Fitting an antibody to a GIY-YIG domain protein

How can one binding surface satisfy both greasy and charged side chains? This site, on a GIY-YIG domain-containing protein from the Bacteroidota/Chlorobiota group, sets tyrosines, leucines, methionines and a tryptophan among glutamates and arginines. A binder must cover the nonpolar groups without stranding the charges. All structures here are computer models, and every verdict on binding is a prediction drawn from them rather than a measurement.

Target sequence: MPKLTSYSVYMLSNVHRSVFYVGVTSDLMRRIWQHKSGEGGKFTSSYKCHLLLYYEAYAHISRAIEREKNLKNWHREWKINLIKQENPEMKDLAADWYN

Starting antibody Fv: VH: QVQLVQSGAEVKKPGSSVKVSCKASGGSLSALLFGWVRQAPGQGLEWVGSVVEFLGIINYARKFQGRVTITADKSSNIAYMELTSLRFEDTAVYYCARTEHSDGDVISPLRYFYFDVWGQGTTVTVSS VL: QSALTQPPSASGSPGQSVTISCTGTYNDPGARFYVSWYQQHAGKVPKLMIFENNKRPSGVPDRFSGSKSGNTASLTVSGLQAEDEADYYCSSRKGNSQKLVFGGGTKLTVL

Folding the sequences together gives this model.
């Protein structure tokens, strides 16, 4: 199926929810697969940040980049609060995307 | 604004297949969520499956897994639902439905699990 | 994970208020999952009345209101009118998945 064009800002964590990563992508499903496969980059590979805890989508890349930069600077507690608004159990939102 | 117009009623035999179409007019087929919901006579609404468009992920209810296929032809602005190995209990009105796409930024796409635009329904009758 | 539980029927007199409940079967902190409500008159297509727990689409009268507490969502119809007689369904995302579920429906009768 053709995808709706969008730009996603997302947050990953390790299994212990002790390390967080914020990123932006034009293809969320493919990018999360890269992270889960260990091909997403040095940081997420090194810290095993493979769980997708949060995402937002934007029609315009500039808004997504601005949001990503903003979220990267947030205190840890603010990130956790944002995640828990939509995902209170902090589960992997992508757990069944690749079956 | 966008209207969903479905194909006409179908009468099918057990074991056969049906392919219901859903054409968007007055706008694009593109949506945050596009889905199929059925309603057997005298029964409630039952979710069949849906597409989360920006992810490109198709999800089906467990009871239809393996028998249902949801597709779309973006160039013709038509979506399809095909249900195979039909049974008598598949007799129902089948609706396509969508979450209207926002003109601006999409903030928190986890909030799109509702249907605000519905097709008129397609009656599928399975009888011998 | 499974069905959203609604009472099979509800009733009220014209001008009164009626509340229809929708309870998830998970011990899910469902306060974070958004519930929508649909009205369906006999022989008609469903119509969205409430989305994101408590928001009304354009054209839906403000006498229809939604709320959510814990794993129970509520649709309240105040100033009950004869045309409110219909079936009402709640719907939500199923857990953290990309799947949906509908409640079994509630037949609202105006006495």
């Amino acid at each position: 199926m053709p995808k709706l064009t969008s730009y996603s800002v997302y947050m990953l964590s390790n299994v212990h929810r002790s390390v967080f990563y914020v990123g932006v992508t034009s293809d969320l499903m493919r990018r999360i697969w890269q992270h889960k496969s260990g091909e997403g980059g040095k940081f997420t590979s090194s810290y095993k940040c493979h769980l997708l805890l949060y995402y937002e989508a934007y029609a315009h890349i500039s808004r997504a980049i601005e949001r990503e930069k903003n979220l990267k600077n947030w205190h840890r507690e603010w990130k956790i609060n944002l995640i828990k608004q939509e995902n209170p159990e902090m589960k992997d939102l992508a757990a069944d995307w690749y079956n | 604004q966008v209207q969903l117009v479905q194909s006409g009623a179908e009468v099918k035999k057990p074991g056969s297949s049906v392919k219901v179409s859903c054409k968007a007019s007055g706008g694009s087929l593109s949506a945050l969520l596009f889905g199929w919901v059925r309603q057997a006579p005298g029964q409630g609404l039952e979710w069949v499956g849906s597409v989360v468009e920006f992810l490109g992920i198709i999800n089906y209810a467990r009871k239809f897994q393996g028998r249902v296929t949801i597709t779309a032809d973006k160039s013709s602005n038509i979506a399809y639902m095909e249900l195979t190995s039909l049974r008598f209990e598949d007799t129902a009105v089948y609706y396509c439905a969508r979450t209207e796409h926002s003109d601006g930024d999409v903030i928190s796409p986890l909030r799109y699990f509702y249907f605000d635009v519905w097709g008129q329904g397609t009656t599928v009758t399975v009888s011998s | 994970q499974s069905a959203l539980t609604q009472p099979p029927s509800a009733s009220g007199s014209p001008g009164q208020s009626v509340t229809i409940s929708c309870t998830g079967t998970y011990n899910d902190p469902g306060a974070r999952f958004y519930v929508s409500w649909y009205q369906q008159h006999a022989g008609k297509v469903p119509k969205l009345m409430i989305f994101e727990n408590n928001k009304r689409p354009s054209g839906v009268p403000d006498r229809f209101s939604g709320s959510k507490s814990g794993n129970t969502a509520s649709l309240t119809v105040s100033g009950l009118q004869a045309e409110d007689e219909a079936d009402y369904y709640c719907s939500s995302r199923k857990g953290n998945s990309q799947k949906l579920v509908f409640g079994g429906g509630t037949k609202l009768t105006v006495l």

Antibody residues are marked HC for the heavy chain or LC for the light chain, numbered sequentially along each. Unmarked residues belong to the target. Each step mutates the best design so far and is compared with it.

Problem. HC G56 in CDR-H2 has no steady contact, while HC P109 in CDR-H3 rests on Y55. What does HC G56K + HC P109Y do?

Solution. The pair is predicted to destabilize the complex, and the starting design stays. No reliable binding pose emerges. Glycine and proline both have unusual backbone preferences, so either replacement might reshape its loop.

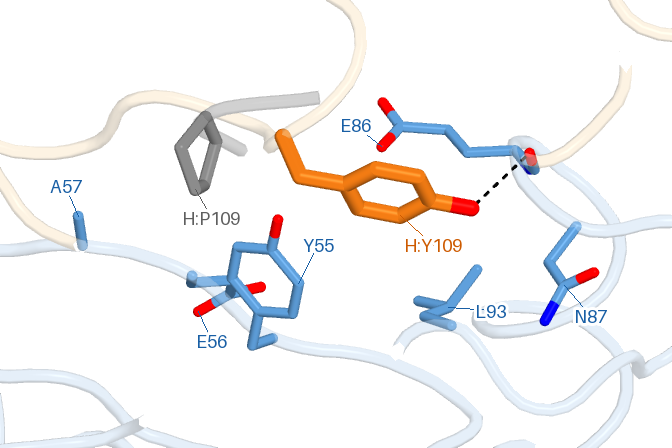
HC P109Y near Y55, E86 and L93, with the old side chain gray, the new one orange and target residues blue. These views use one predicted model apiece and draw its polar contacts as dashes; only those that persist from model to model count as bonds in the text.

Problem. HC L55 packs against L28 and W97, LC P29 meets P88 and E89, and LC Q98 grazes Y55, L93 and W97. How does HC L55Y + LC P29K + LC Q98V fare?

Solution. These mutations are predicted to destabilize the complex and are dropped. The model cannot place the antibody with confidence, so no contacts point to a cause.

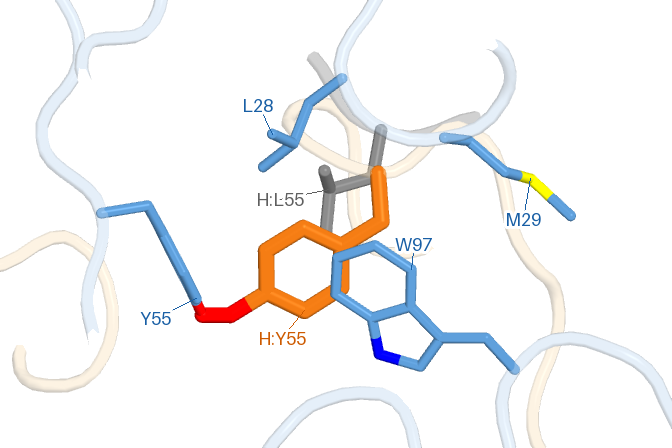
HC L55Y with L28, M29, Y55 and W97.

Problem. HC E53 shares a backbone hydrogen bond with L4, HC V106 brushes A57 and Y58, and HC S108 hydrogen-bonds to E86. What follows from HC E53T + HC V106P + HC S108R?

Solution. This combination is predicted to stabilize the complex greatly, and all three mutations carry forward. HC T53 keeps the backbone bond and adds packing on M1, while HC P106 settles against Y58. HC R108 hydrogen-bonds to Y54 and forms a salt bridge with E56, despite the like charge of nearby R67. A long cation suits this acidic spot and proline may stiffen the loop, but the credit cannot be divided.

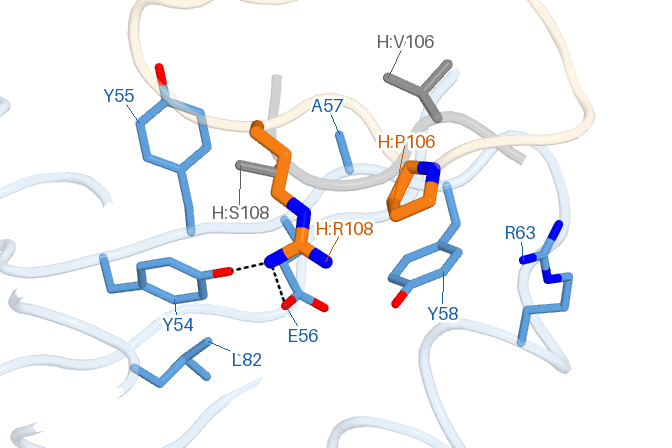
HC S108R and HC V106P with Y54, E56, Y58 and R63.

Problem. HC V51 lies against M1, and HC P106 against Y58. What is the effect of HC V51I + HC P106L?

Solution. The change is predicted to destabilize the complex severely and is discarded. HC I51 still meets M1, and HC L106 reaches both E56 and Y58. However, HC D103 leaves A59 and HC P109 leaves L93, suggesting that the loop sits differently without its proline.

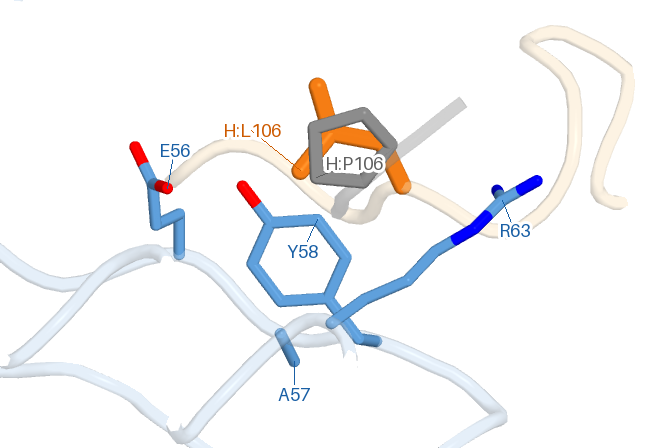
HC P106L beside E56, A57 and Y58.

Problem. At those same contacts with M1 and Y58, what does HC V51K + HC P106F bring?

Solution. A large destabilization is predicted, so neither is kept. HC K51 loses M1, as might be expected when a charge replaces a nonpolar contact. HC F106 covers E56 and Y58, and HC D105 gains a salt bridge with R63, but HC F54 and HC H101 both lose their packing on L4.

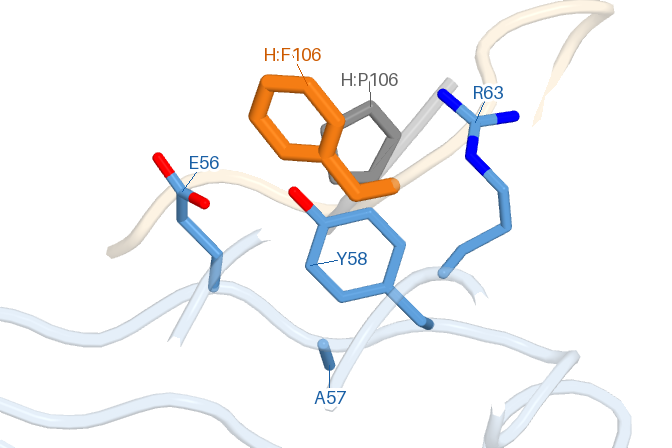
HC P106F beside E56, Y58 and R63.

Problem. HC F54 nestles among L4, Y55 and A57, and HC R111 forms a salt bridge with E86. What happens with HC F54Y + HC R111Y?

Solution. The pair is predicted to destabilize the complex sharply and is set aside. No trustworthy pose is found. One mutation brings a hydroxyl into largely nonpolar surroundings, the other removes the charge facing E86, and either could be costly.

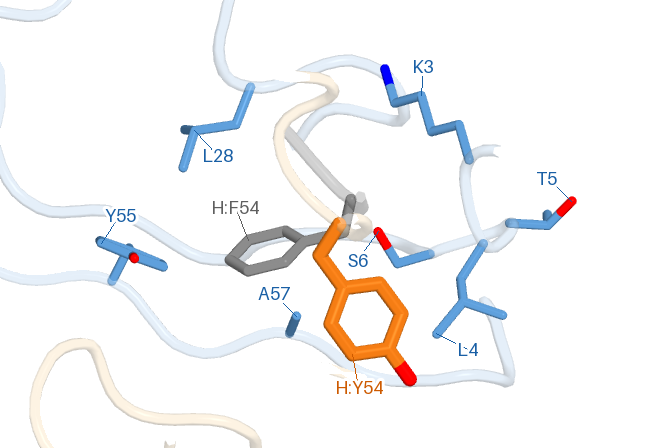
HC F54Y among L4, S6, Y55 and A57.

Problem. HC L55 covers L28 and W97, and HC P106 covers Y58. Where does HC L55G + HC P106E lead?

Solution. It is predicted to destabilize the complex greatly, and we retain the step 3 design. The binding pose is uncertain. Glycine has no side chain to offer the nonpolar patch, while glutamate gives up proline's rigidity and could put a negative charge near E56.

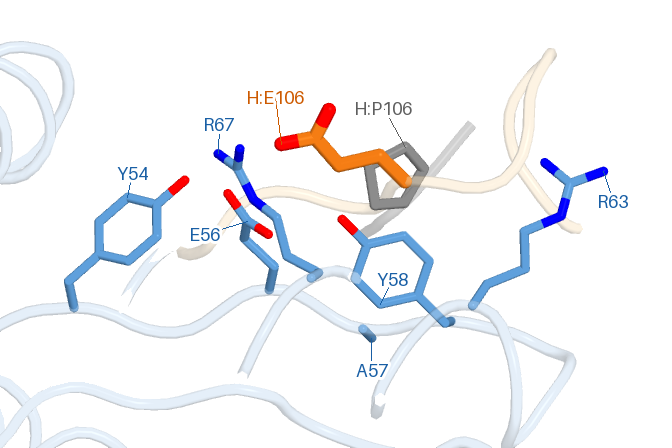
HC P106E near E56, Y58, R63 and R67.

Problem. HC I57 packs against M29 and W97, HC P106 meets Y58, and LC R32 hydrogen-bonds to the Q85 backbone. How does HC I57Y + HC P106A + LC R32I compare?

Solution. The trio is predicted to destabilize the complex and goes no further. HC Y57 preserves the packing and adds a hydrogen bond to the D96 backbone, and HC A106 still touches Y58. LC I32, unable to donate a side-chain hydrogen bond, loses contact. That loss or a looser CDR-H3 may outweigh the new bond.

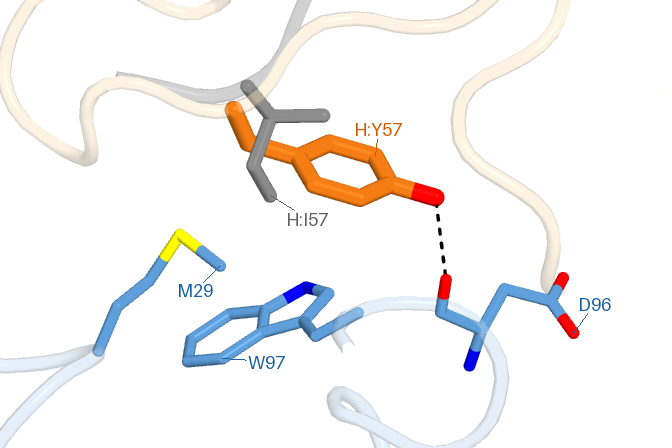
HC I57Y with M29, D96 and W97.

Problem. HC L55 sits on L28 and W97, while LC P29 now only skims E89. What comes of HC L55V + LC P29Y?

Solution. Destabilization is predicted, and both are dropped. HC V55 holds W97 but trades L28 for M29, and LC Y29 makes only glancing contact with P88 and E89. Valine may be too short to span the patch as leucine does.

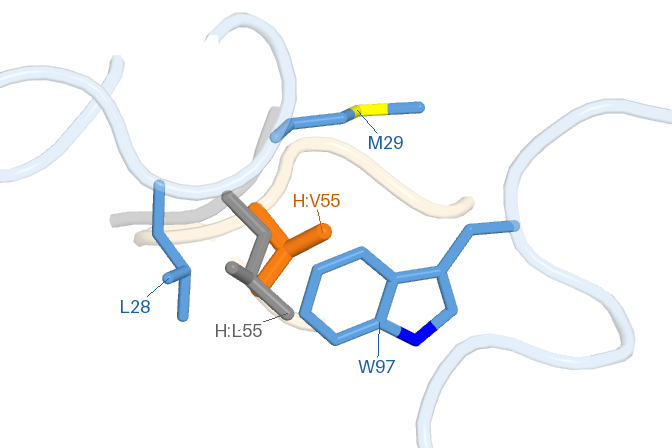
HC L55V with L28, M29 and W97.

Problem. HC L55 contacts L28 and W97, HC R108 engages Y54 and E56, and HC Y112 hydrogen-bonds to Y55. What about HC L55D + HC R108F + HC Y112H?

Solution. Together they are predicted to destabilize the complex heavily, and none is kept. The model yields no dependable pose. Plausibly, aspartate suits the greasy patch poorly, and phenylalanine leaves E56 without its countercharge.

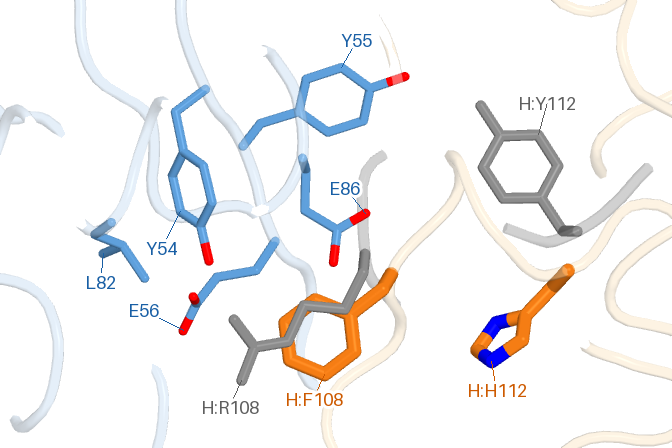
HC R108F and HC Y112H near Y54, Y55, E56 and E86.

Problem. HC F34 touches M1, HC P109 fits among Y54, Y55, E86 and L93, and LC G30 lies at the fringe of N87, E89 and K91. What does HC F34Y + HC P109R + LC G30E do?

Solution. A major destabilization is predicted, and the set is rejected. Without a credible pose, the cause remains open, though arginine may be too large for the niche that proline fills.

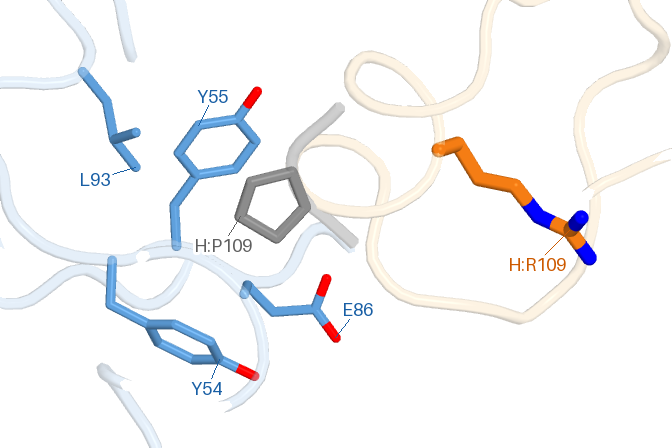
HC P109R, overlaid on the earlier design's pose, with Y54, Y55, E86 and L93.

Problem. HC D103 touches A59, HC I107 packs against A57 and bonds to its backbone, and HC R108 pairs with Y54 and E56. How does HC D103E + HC I107H + HC R108Q fare?

Solution. It is predicted to destabilize the complex greatly and is not adopted. HC E103 only brushes A59 and H60, and HC H107 keeps the backbone bond without the packing. HC Q108 still hydrogen-bonds to Y54 but cannot form the salt bridge, hinting that charge matters here as well as polarity.

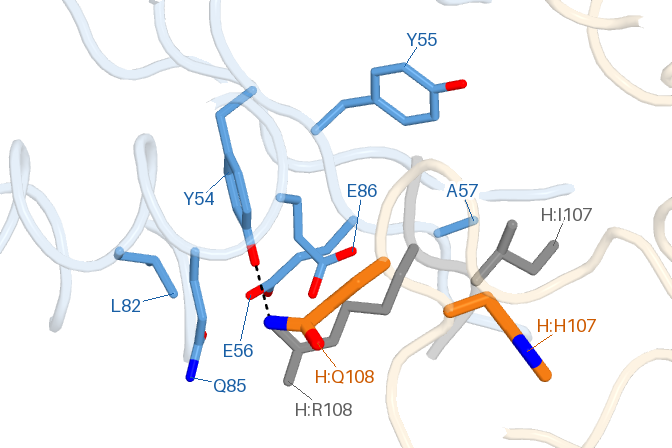
HC R108Q and HC I107H with Y54, E56, A57 and E86.

Problem. With HC F34 on M1 and HC P109 among Y54, Y55, E86 and L93, what is the result of HC F34V + HC P109Y?

Solution. The complex is predicted to be much less stable, so both are discarded. HC V34 no longer reaches M1, and HC Y109 keeps Y55, E86 and L93 but loses Y54. These modest contact changes do not explain so large an effect, though losing proline may alter the loop.

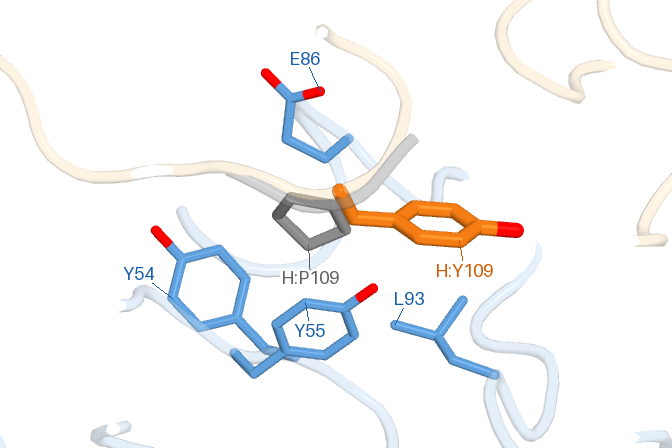
HC P109Y among Y54, Y55, E86 and L93.

Problem. HC L55 rests on L28 and W97, and HC D103 on A59. What follows from HC L55Y + HC D103S?

Solution. The pair is predicted to destabilize the complex severely and is left behind. HC Y55 gives up W97, packing on L28 and Y55 and hydrogen-bonding to S8, while HC S103 loses contact. The whole pose shifts, with HC F54 leaving Y55 and HC P109 leaving Y54 and E86. The larger ring may win its new contacts at its neighbors' expense.

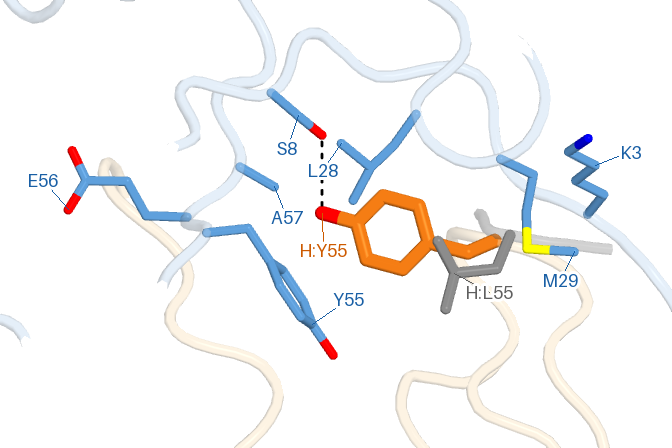
HC L55Y with S8, L28, M29 and Y55.

Problem. HC F34 packs against M1, while HC L110 just grazes Y55, E86 and L93. What happens with HC F34L + HC L110S?

Solution. This pair is predicted to stabilize the complex, and both mutations join the best design so far. HC L34 loses M1, but HC S110 hydrogen-bonds to E86 through both backbone and side chain. HC R108 and HC R111 also close against E86, although LC Y34 loses its bond there. A small hydroxyl probably suits the carboxylate better than leucine does, but neither mutation is tested alone.

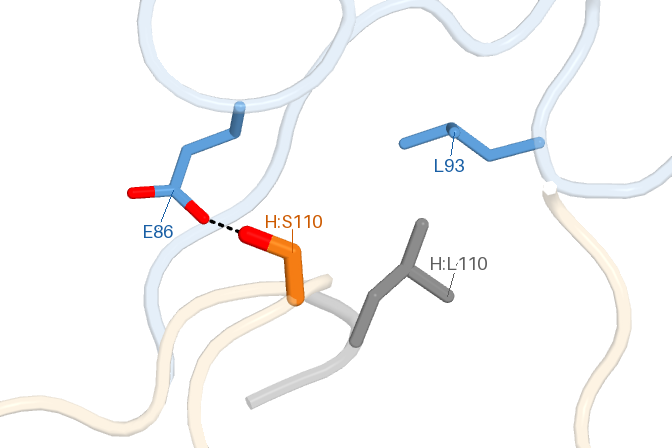
HC L110S with E86 and L93.

Problem. HC L32 skims L4, the HC G104 backbone hydrogen-bonds to R63, and HC P106 lies on Y58. What does HC L32G + HC G104T + HC P106L bring?

Solution. It is predicted to destabilize the complex sharply, so the step 15 design stays. HC G32 makes no lasting contact, HC T104 loses the R63 bond, and HC L106 spreads over E56 and Y58. HC R108 also loses its bond to Y54. Glycine and proline may both help set a loop shape on which other contacts depend.

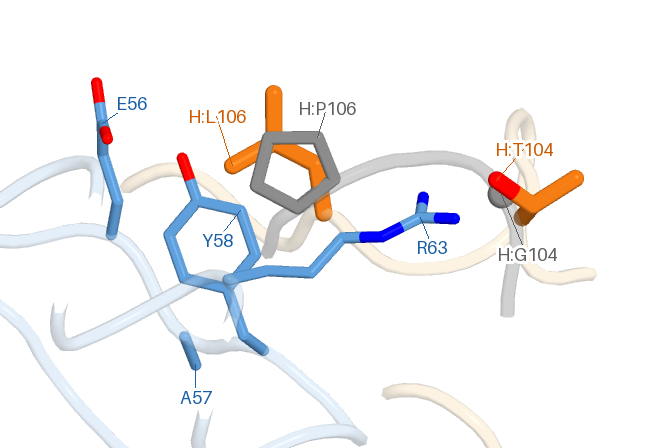
HC P106L and HC G104T with E56, Y58 and R63.

Problem. HC S30 brushes L4, HC R108 engages Y54, E56 and E86, and LC N96 lightly touches N87, E89 and K91. How does HC S30R + HC R108G + LC N96D compare?

Solution. A large destabilization is predicted, and nothing carries forward. HC R30 remains peripheral, and LC D96 gains a salt bridge with K91. HC G108, however, retains only faint contact. The new ion pair at the rim apparently cannot repay the loss of a central arginine.

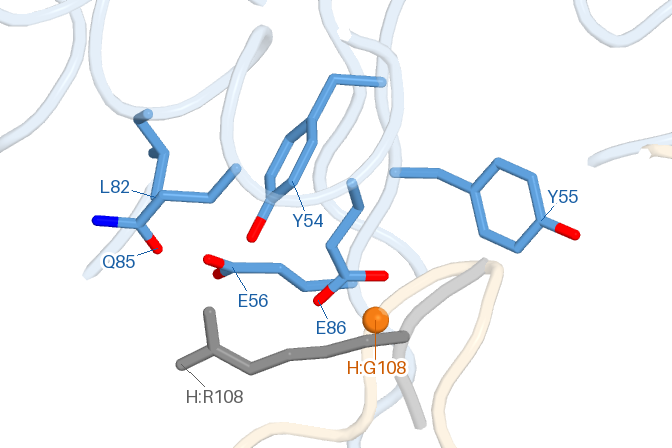
HC R108G near Y54, E56 and E86.

Problem. HC R108 meets Y54, E56 and E86, HC S110 hydrogen-bonds to E86, and LC N96 grazes N87, E89 and K91. What is the effect of HC R108V + HC S110Q + LC N96Y?

Solution. These mutations are predicted to destabilize the complex and are dropped. LC Y96 hydrogen-bonds to N87 and packs against K91 and L93. Yet HC V108 makes only slight contact, and HC Q110 rests on E86 without bonding to it. The likely cost is poorer pairing with the two glutamates.

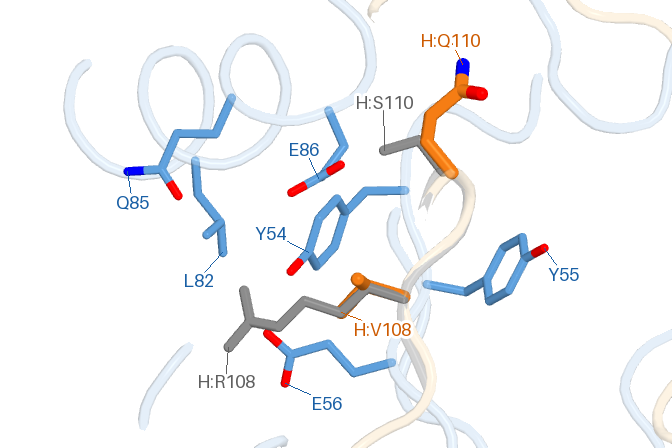
HC R108V and HC S110Q near Y54, E56 and E86.

The best design overall comes from step 15 and carries HC F34L + HC E53T + HC V106P + HC S108R + HC L110S. Its complex is predicted to be far more stable than the starting one, with moderate confidence in the modeled interface.

Final design: VH: QVQLVQSGAEVKKPGSSVKVSCKASGGSLSALLLGWVRQAPGQGLEWVGSVVTFLGIINYARKFQGRVTITADKSSNIAYMELTSLRFEDTAVYYCARTEHSDGDPIRPSRYFYFDVWGQGTTVTVSS VL: QSALTQPPSASGSPGQSVTISCTGTYNDPGARFYVSWYQQHAGKVPKLMIFENNKRPSGVPDRFSGSKSGNTASLTVSGLQAEDEADYYCSSRKGNSQKLVFGGGTKLTVL

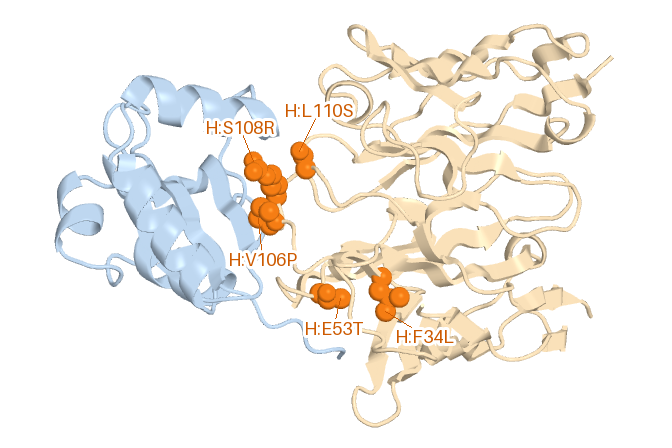
The whole final complex, with the target pale blue, the antibody pale orange and side chains that differ from the start as orange spheres.

What does this target want? The predictions favor a CDR-H3 that serves its glutamates: arginine at HC 108 for E56 and Y54, with a small hydroxyl at HC 110 and arginine at HC 111 for E86. They favor prolines at HC 106 and HC 109 against Y58 and Y55, glycine at HC 104 by R63, and isoleucine at HC 107 along A57, with HC Y112 bonding to Y55. In CDR-H2 they favor nonpolar side chains: phenylalanine at HC 54 against L4, Y55 and A57, and leucine at HC 55 with isoleucine at HC 57 over the L28, M29 and W97 patch. The light chain adds peripheral salt bridges, LC D28 with K91 and LC R32 with E89.

The predictions disfavor replacing those prolines, removing the charge at HC 108, resizing or charging HC 55, and trading central contacts for new ones at the edge. Because every step changes several residues together, each of these preferences remains an inference.